Q: The target is rice calcineurin B-like protein 5: MMGCLPTKQVGRSTHSLNPREAVALAAETSFTVNEVEALYDLFRKLSNSIIKDGLIHKEEFHLALFRNKKTNLFVDRVFDLFDQKGNGVIEFDEFVRSLSVFHPDAPEEQKAGFAFKLYDLRQTGFIERHELKEMVLALLDESDLNITSDAVEMIVDRTFDQADTKGDERIDQEEWNEFVKNNPYVLRNMTLPYLKDLTMVFPSFVIHSEVSEADMVA

The starting design is a 93-residue minibinder: GRTKHELILAALNAIFGYRRSVKMAGDNEEKKEKAKEKFAKDAAEIFLELSNEDGEYTEEELDAAVDEIMAMSLDEFDAFLKNILDEALAQNQ

This is the structural model for those sequences.
């Protein structure tokens, strides 16, 4: 019975996390060393789900995080943002650093930057009106909210006009950062359904890891 | 006070955040109540800004509104959030 043993079930790879790497990642993020070690267990589970090479491939990421198998415009974008090196796989350090953005203690600037990149679906360096509309529609769908098409268009138009202070019909990073400063709750509550699955993993995974106070770096 | 558009955005974010927090709580009733507590002040502020002609309210009004919200059941608070969103949309045309 795996639940009766003090040792975690990480033996599938026979590799354990390098303690120096765990300390380095904790120092760079809002995670504790113990939380980084718990994320390693999760990473090994995900990276061995389909292709057992110790890396998270797009299909493994999608199955783990979007279990209802619905696809939308943002699903591939989330993977691309986690794959910081652009090599088609998520390595453990990329996994930890990307997840740290969603940590409650993560700096608001990091959350704003990630959100901007996520909503810039075409990767042009700008959020355009149709991308903002897709974001609003995703929020409404996640919330099970039904408002009229006219109300959706009004929300999108006025939000876009508020954010596009340069008047060039697109939102750059500077304009987005200023919009977020004036509407700070937007980052936490205008997330996509698949980002919801990511945030649900944090609490459950930490609890199942039985994080102890003795394991916390203090 | 905030503009009507800012109140729409705040209401959308409050109802999304509340519903998400309740879903994440699963069967844990204490966590569900903490979810209501987490959004109670935001909901009270939005409500008062929509209800008062100049968008202003006193600390006593805020405290009273929060107390009323904390007395609501989880389903009553969900309906309350939906109503303030609908009111914000109606006032903004």
């Amino acid at each position: 019975m795996m639940g009766c043993l003090p040792t975690k079930q990480v033996g599938r790879s026979t590799h354990s996390l390098n303690p120096r790497e765990a300390v380095a990642l904790a120092a760079e993020t809002s995670f504790t060393v113990n939380e980084v070690e718990a994320l390693y267990d999760l990473f090994r589970k995900l990276s061995n789900s389909i292709i057992k090479d110790g890396l998270i491939h797009k299909e493994e990421f999608h199955l783990a995080l979007f279990r209802n198998k619905k696809t939308n415009l943002f699903v591939d974008r989330v993977f691309d943002l986690f794959d910081q090196k652009g090599n088609g796989v998520i390595e453990f350090d990329e996994f930890v650093r990307s997840l740290s953005v969603f940590h409650p203690d993560a700096p608001e600037e990091q959350k704003a930057g990630f959100a901007f990149k996520l909503y810039d679906l075409r990767q042009t360096g700008f959020i355009e009106r149709h991308e903002l509309k897709e974001m609003v529609l995703a929020l409404l769908d996640e919330s099970d909210l039904n408002i009229t098409s006219d109300a959706v268009e009004m929300i999108v138009d006025r939000t876009f006009d508020q954010a596009d202070t340069k008047g060039d019909e697109r939102i750059d990073q500077e304009e987005w950062n200023e919009f977020v400063k004036n509407n700070p709750y937007v980052l936490r509550n205008m997330t996509l359904p698949y980002l919801k699955d990511l945030t649900m993993v944090f609490p459950s995974f930490v609890i199942h890891s039985e994080v102890s106070e003795a394991d916390m770096v203090a | 006070g905030r503009t009507k558009h800012e109140l729409i955005l705040a209401a959308l974010n409050a109802i999304f955040g509340y519903r998400r927090s309740v879903k994440m709580a699963g069967d844990n009733e204490e966590k569900k109540e903490k979810a209501k507590e987490k959004f109670a002040k935001d909901a009270a502020e939005i409500f008062l800004e929509l209800s008062n002609e100049d968008g202003e309210y006193t600390e006593e009004e805020l405290d009273a509104a929060v107390d009323e919200i904390m007395a609501m059941s989880l389903d009553e608070f969900d309906a309350f959030l939906k109503n303030i969103l609908d009111e914000a949309l109606a006032q903004n045309q």

Where do they meet?

A: The binder's first helix runs from target Ile155 and Thr159, past Leu139 and Asn189, to Met200. Its fourth helix rests against target Leu145 and Ile155. Every structure and binding outcome here comes from computational prediction, with nothing measured. Each step is compared with the template, the best design so far.

Q: What happens when binder Phe16 goes to Tyr, Lys23 to Trp and Asn92 to Tyr?

A: Predicted binding is about the same. Tyr16, on the first helix, keeps the old ring's target neighbors: Leu139, Glu142, Ser143 and Asn189. Trp23 reaches target Arg67 and Lys69, where lysine had no steady partner, and Tyr92, in the terminal loop, retains a hydrogen bond to target Arg158. Losses at target Tyr185 may offset the gains. The template stays.

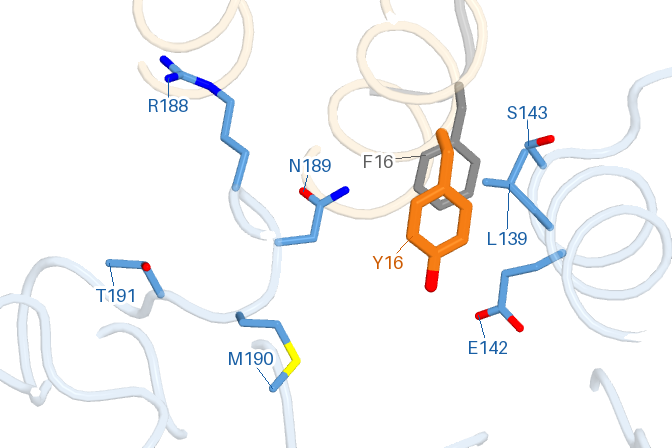
Phe16 to Tyr, with the old side chain gray, the new one orange and target residues, including Leu139 and Glu142, blue. Throughout, dashed lines are the polar contacts of just the one model drawn; only those that persist from model to model count as bonds in the text.

Q: And Phe16 to Trp, Arg20 to Gln and Glu45 to Lys?

A: The calculation has no clear preference, so none is kept. Trp16 adds a hydrogen bond to target Glu142. Gln20 bonds to that residue's backbone, replacing arginine's contacts with target Lys196 and Thr199. Position 45, on the second helix, has no steady partner either way.

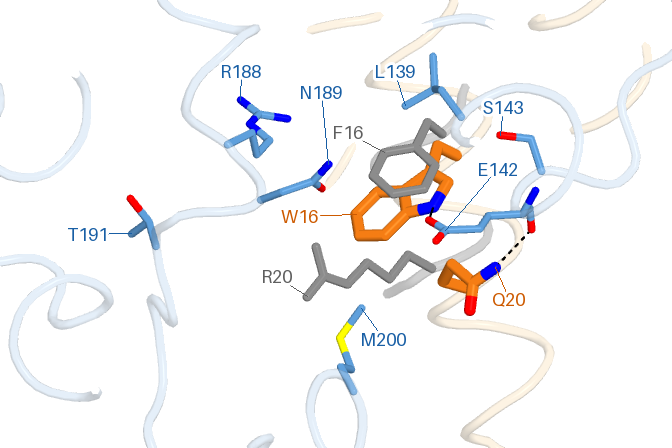
Phe16 to Trp and Arg20 to Gln, near target Leu139, Glu142 and Asn189.

Q: What about Asn13 to His, Arg19 to Ser and Phe39 to Tyr?

A: This variant is predicted to bind worse and is dropped. His13 hydrogen-bonds to target Asn189 but lacks asparagine's bond to the target Met190 backbone. The shorter Ser19 loses arginine's bond to the target Ser143 backbone, while position 39 goes from grazing the target to no steady contact. The binder shifts, perhaps because those polar anchors are gone.

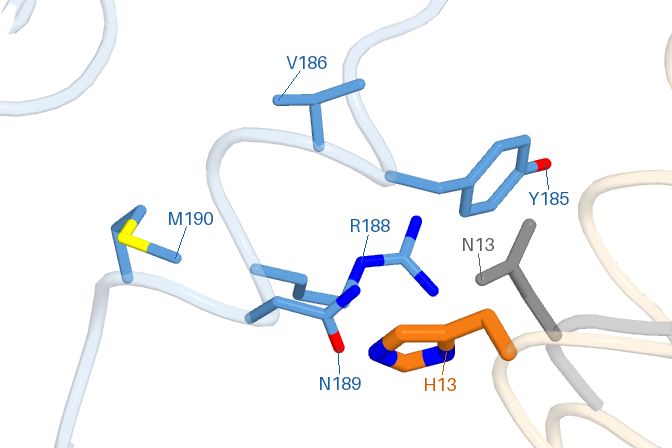
Asn13 to His, beside target Tyr185, Asn189 and Met190.

Q: How do Glu6 to Ala, Arg19 to Val and Leu85 to Met fare?

A: They are strongly disfavored by the calculation, which cannot place the binder reliably. In the template, which stays, Glu6 skims target Gln162 and Asn183, Arg19 bonds to target Ser143, and Leu85 lies against target Leu145. Valine's side chain cannot hydrogen-bond and suits helices poorly, but any of the three changes could be responsible.

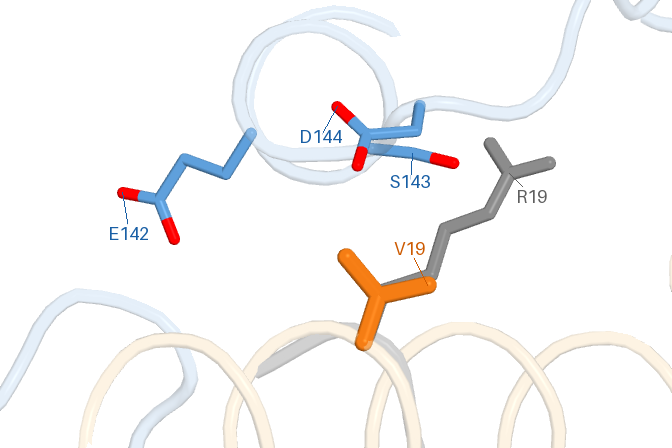
Arg19 to Val near target Ser143 and Asp144, with the old binder overlaid on the new pose.

Q: What follows from Glu6 to Asp, Asn13 to Leu and Arg20 to His?

A: The modelled interface deteriorates sharply, leaving no trustworthy arrangement, and the template stands. Leucine cannot reproduce Asn13's side-chain hydrogen bonding, and histidine may be too short for Arg20's reach to target Thr199. Both are inferences, and shortening the peripheral Glu6 could also contribute.

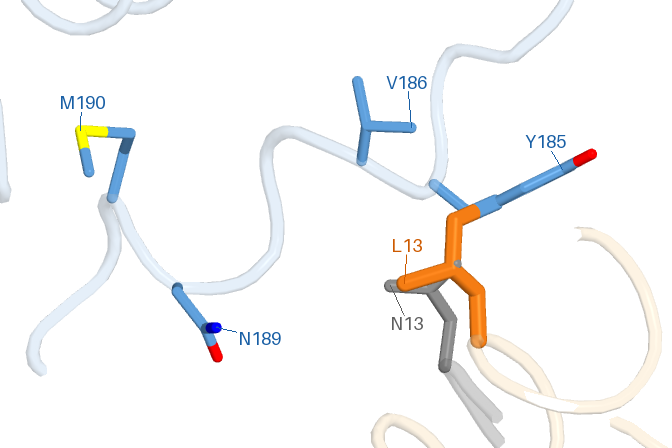
Asn13 to Leu, with target Tyr185, Val186, Asn189 and Met190.

Q: Suppose His5 goes to Ser, Ala14 to Thr and Phe16 to Arg?

A: The calculation disfavors this step, so it is set aside. Ser5 loses histidine's hydrogen bonds to target Thr159 and its contact with Ile155. Position 14 remains marginal. Arg16 forms a salt bridge with target Glu142 as the binder shifts, but also brings charge beside the target's nonpolar Leu139, a possible cost.

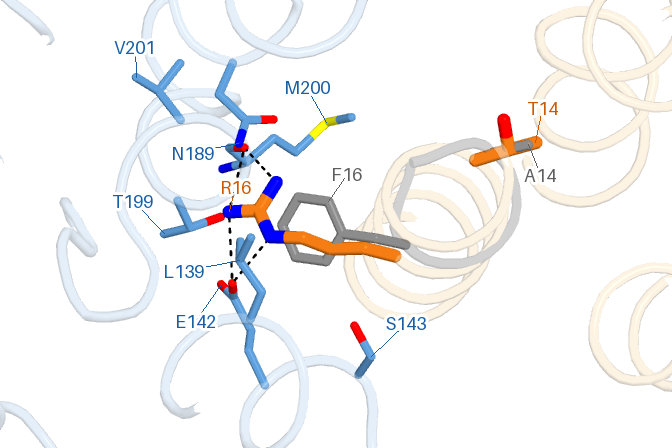
Phe16 to Arg and Ala14 to Thr, near target Leu139, Glu142 and Met200.

Q: What does Lys31 to Leu do alone?

A: It leaves predicted binding essentially unchanged and is not kept. This second-helix lysine only brushes target Ile207, and leucine finds no lasting partner.

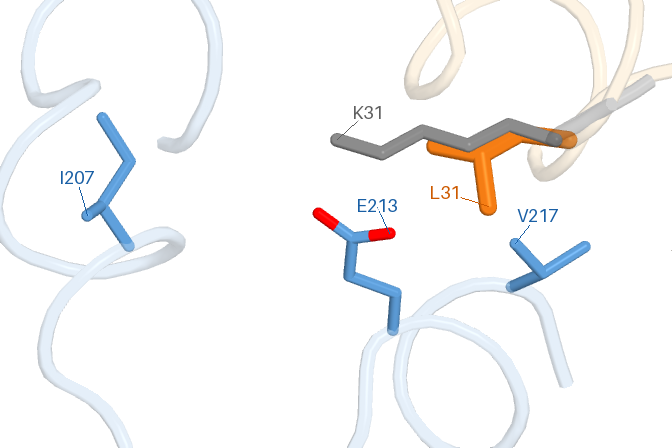
Lys31 to Leu, with target Ile207, Glu213 and Val217.

Q: And Phe16 to Ile?

A: The modelled interface improves slightly, making this the template. Of the ring's target partners, isoleucine keeps close contact only with Leu139, while binder Arg20 gains contact with target Pro193. A compact hydrophobic side chain may fit more comfortably beside the surrounding polar residues, though the contacts alone do not establish why.

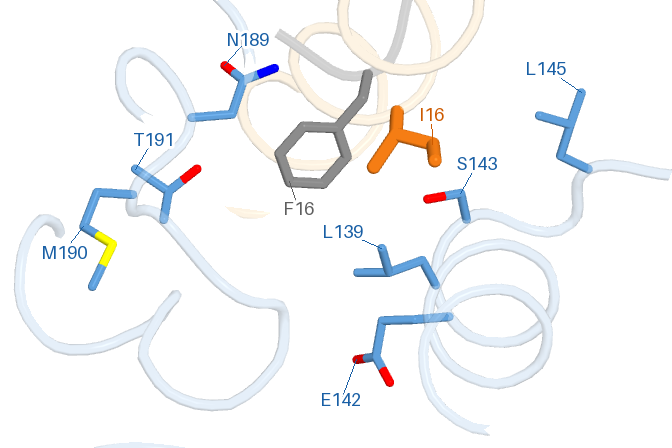
Phe16 to Ile, among target Leu139, Glu142, Ser143 and Asn189.

Q: With Ile16 in place, what about His5 to Phe, Glu6 to Gln and Met24 to Gln?

A: This design is predicted to bind slightly better, and all three carry forward. The contacts do not explain it. Phe5 lies against target Arg158 and Thr159 without histidine's hydrogen bonds, Gln6 stays peripheral, and Gln24 trades methionine's packing against target Met200 for a glancing touch on Asp197.

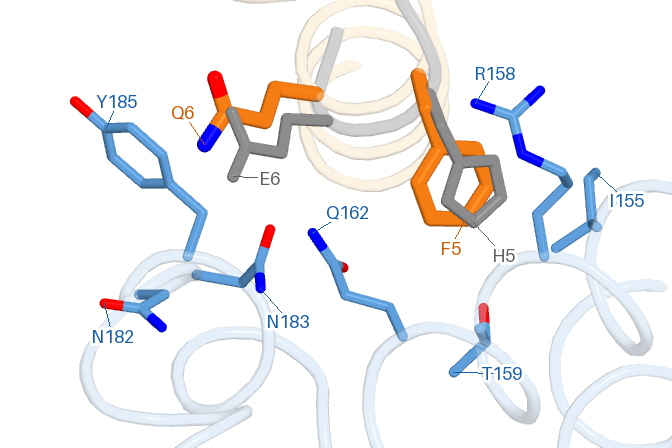
His5 to Phe and Glu6 to Gln, near target Arg158, Thr159 and Asn183.

Q: How about Arg20 to Glu, Lys82 to Ala and Asn92 to Gln?

A: Predicted binding is far worse, with no dependable placement, so the template stays. There, Arg20 forms a salt bridge with target Glu142, which a glutamate would probably repel. Alanine also removes most of the Lys82 side chain that rests on target Leu145. Asn92 contacts target Met154 and Arg158, and this step cannot separate the three effects.

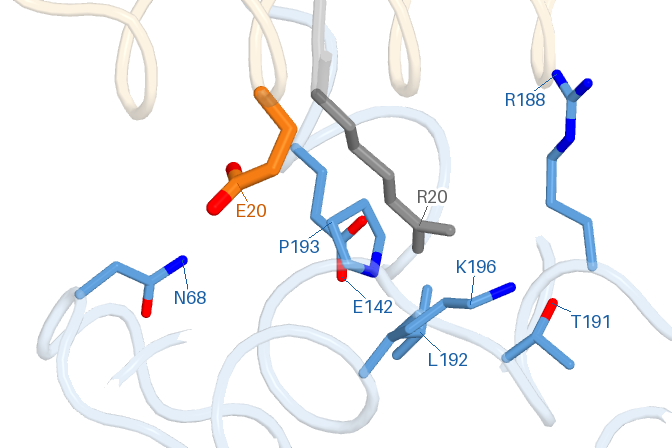
Arg20 to Glu, with target Glu142, Pro193 and Lys196.

Q: Then what does Asn92 to Gln do by itself?

A: The calculation rates it level with the template, which is retained. Although the binder shifts, the longer amide still touches target Met154 and hydrogen-bonds to Arg158. That points to binder Glu20, Ala82 or both in the preceding decline.

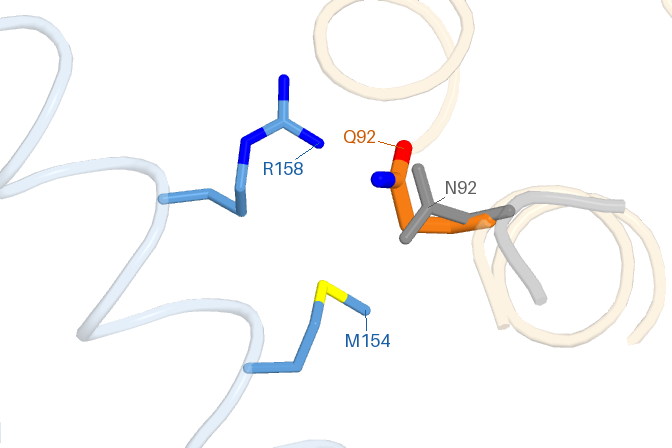
Asn92 to Gln, beside target Met154 and Arg158.

Q: And Asn92 to Phe?

A: Predicted binding hardly moves, and Asn92 stays. The ring lies against target Met154 and Arg158 without the hydrogen bond, suggesting that this bond is dispensable or that packing can replace it.

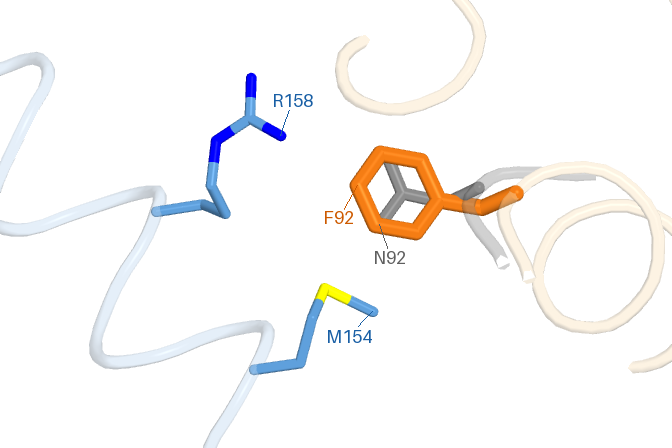
Asn92 to Phe, beside target Met154 and Arg158.

Q: What comes of Phe5 to His, Gln24 to Met and Lys38 to Phe?

A: The calculation strongly favors this step, which becomes the template. Lys38, on the second helix, sat near the like charge of target Lys196. Phe38 instead nestles against target Arg188, Thr191 and Pro193, and its backbone hydrogen-bonds to Arg188. His5 recovers its bonds to target Thr159. With the binder repositioned, Met24 settles against target Leu65, Phe66 and Leu192, and Gln6 bonds to target Asn183.

Because His5 and Met24 were also in earlier templates, replacing charge repulsion with aromatic packing at 38 is a plausible cause, but no variant isolates it.

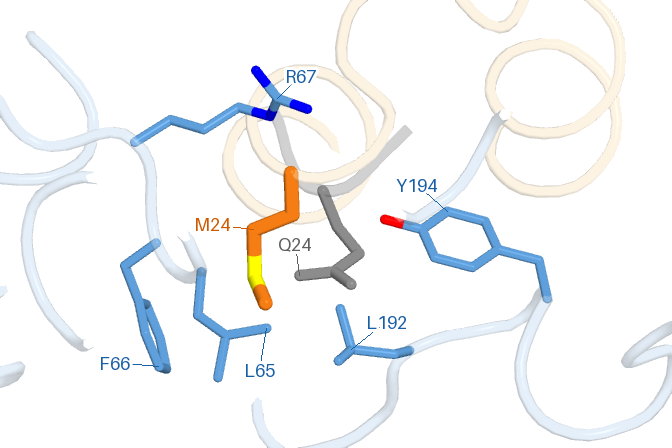
Gln24 to Met near target Leu65, Phe66 and Leu192, with the old binder overlaid on the new pose.

Q: What about Arg20 to Leu, Ser21 to Ala and Lys31 to Leu?

A: The modelled interface holds steady, and none is adopted. Leu20 gives up the salt bridge but still lies against target Phe74 and Glu142. Ala21 keeps serine's hydrogen bond to target Tyr194, which uses the binder's backbone. Leu31 retains contact with target Tyr194 and adds Pro203, perhaps compensating for the lost charge pair.

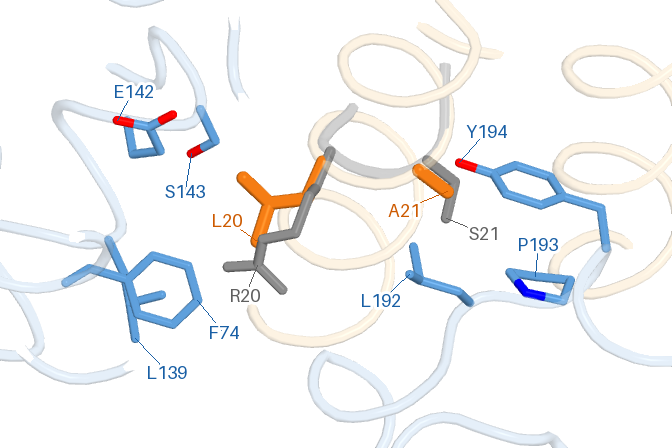
Arg20 to Leu and Ser21 to Ala, near target Phe74, Glu142 and Tyr194.

Q: Which design comes out best overall?

A: The one that differs from the start by Glu6 to Gln, Phe16 to Ile and Lys38 to Phe. It is predicted to bind far better than the start, with a confidently modelled interface: GRTKHQLILAALNAIIGYRRSVKMAGDNEEKKEKAKEFFAKDAAEIFLELSNEDGEYTEEELDAAVDEIMAMSLDEFDAFLKNILDEALAQNQ

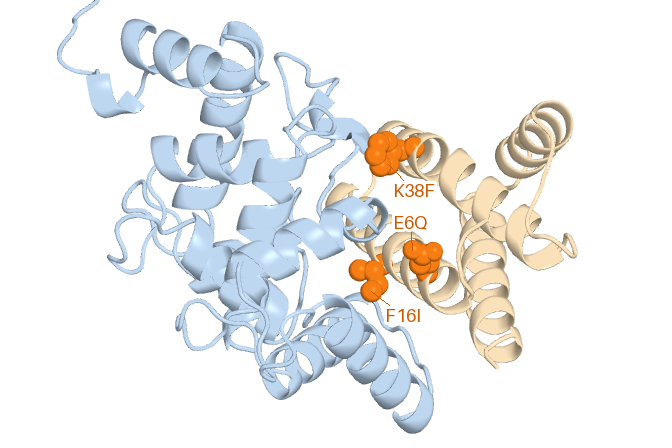
The final complex, with the target pale blue, the binder pale orange and side chains that differ from the start as orange spheres.

Q: So what does this target want from a binder?

A: The predictions favor a first helix combining nonpolar packing with polar anchors. Binder Ile8 and Leu12 cover target Ile155, Leu9 meets target Tyr185, Ile15 meets target Leu145, and Met24 fills the patch around target Phe66. His5, Gln6, Asn13 and Arg19 hydrogen-bond to target Thr159, Asn183, Asn189 and the Ser143 backbone, respectively. A compact hydrophobic residue at 16 gives the only gain traced to a single change, and it is slight.

On the second helix, the favored design has an aromatic residue at 38, flanked by salt bridges from Lys34 and Asp42 to target Asp197 and Arg188. On the fourth, Lys82 and Leu85 cover target Leu145. Position 92 tolerates amides and rings alike, and position 20 accepts arginine, glutamine or leucine in the backgrounds tried.

The predictions argue against an acid at 20 facing target Glu142, arginine at 16, serine at 5, trimming Lys82, or replacing Asn13 or Arg19. Each of those cautions is tentative, because it rests on changes made in groups.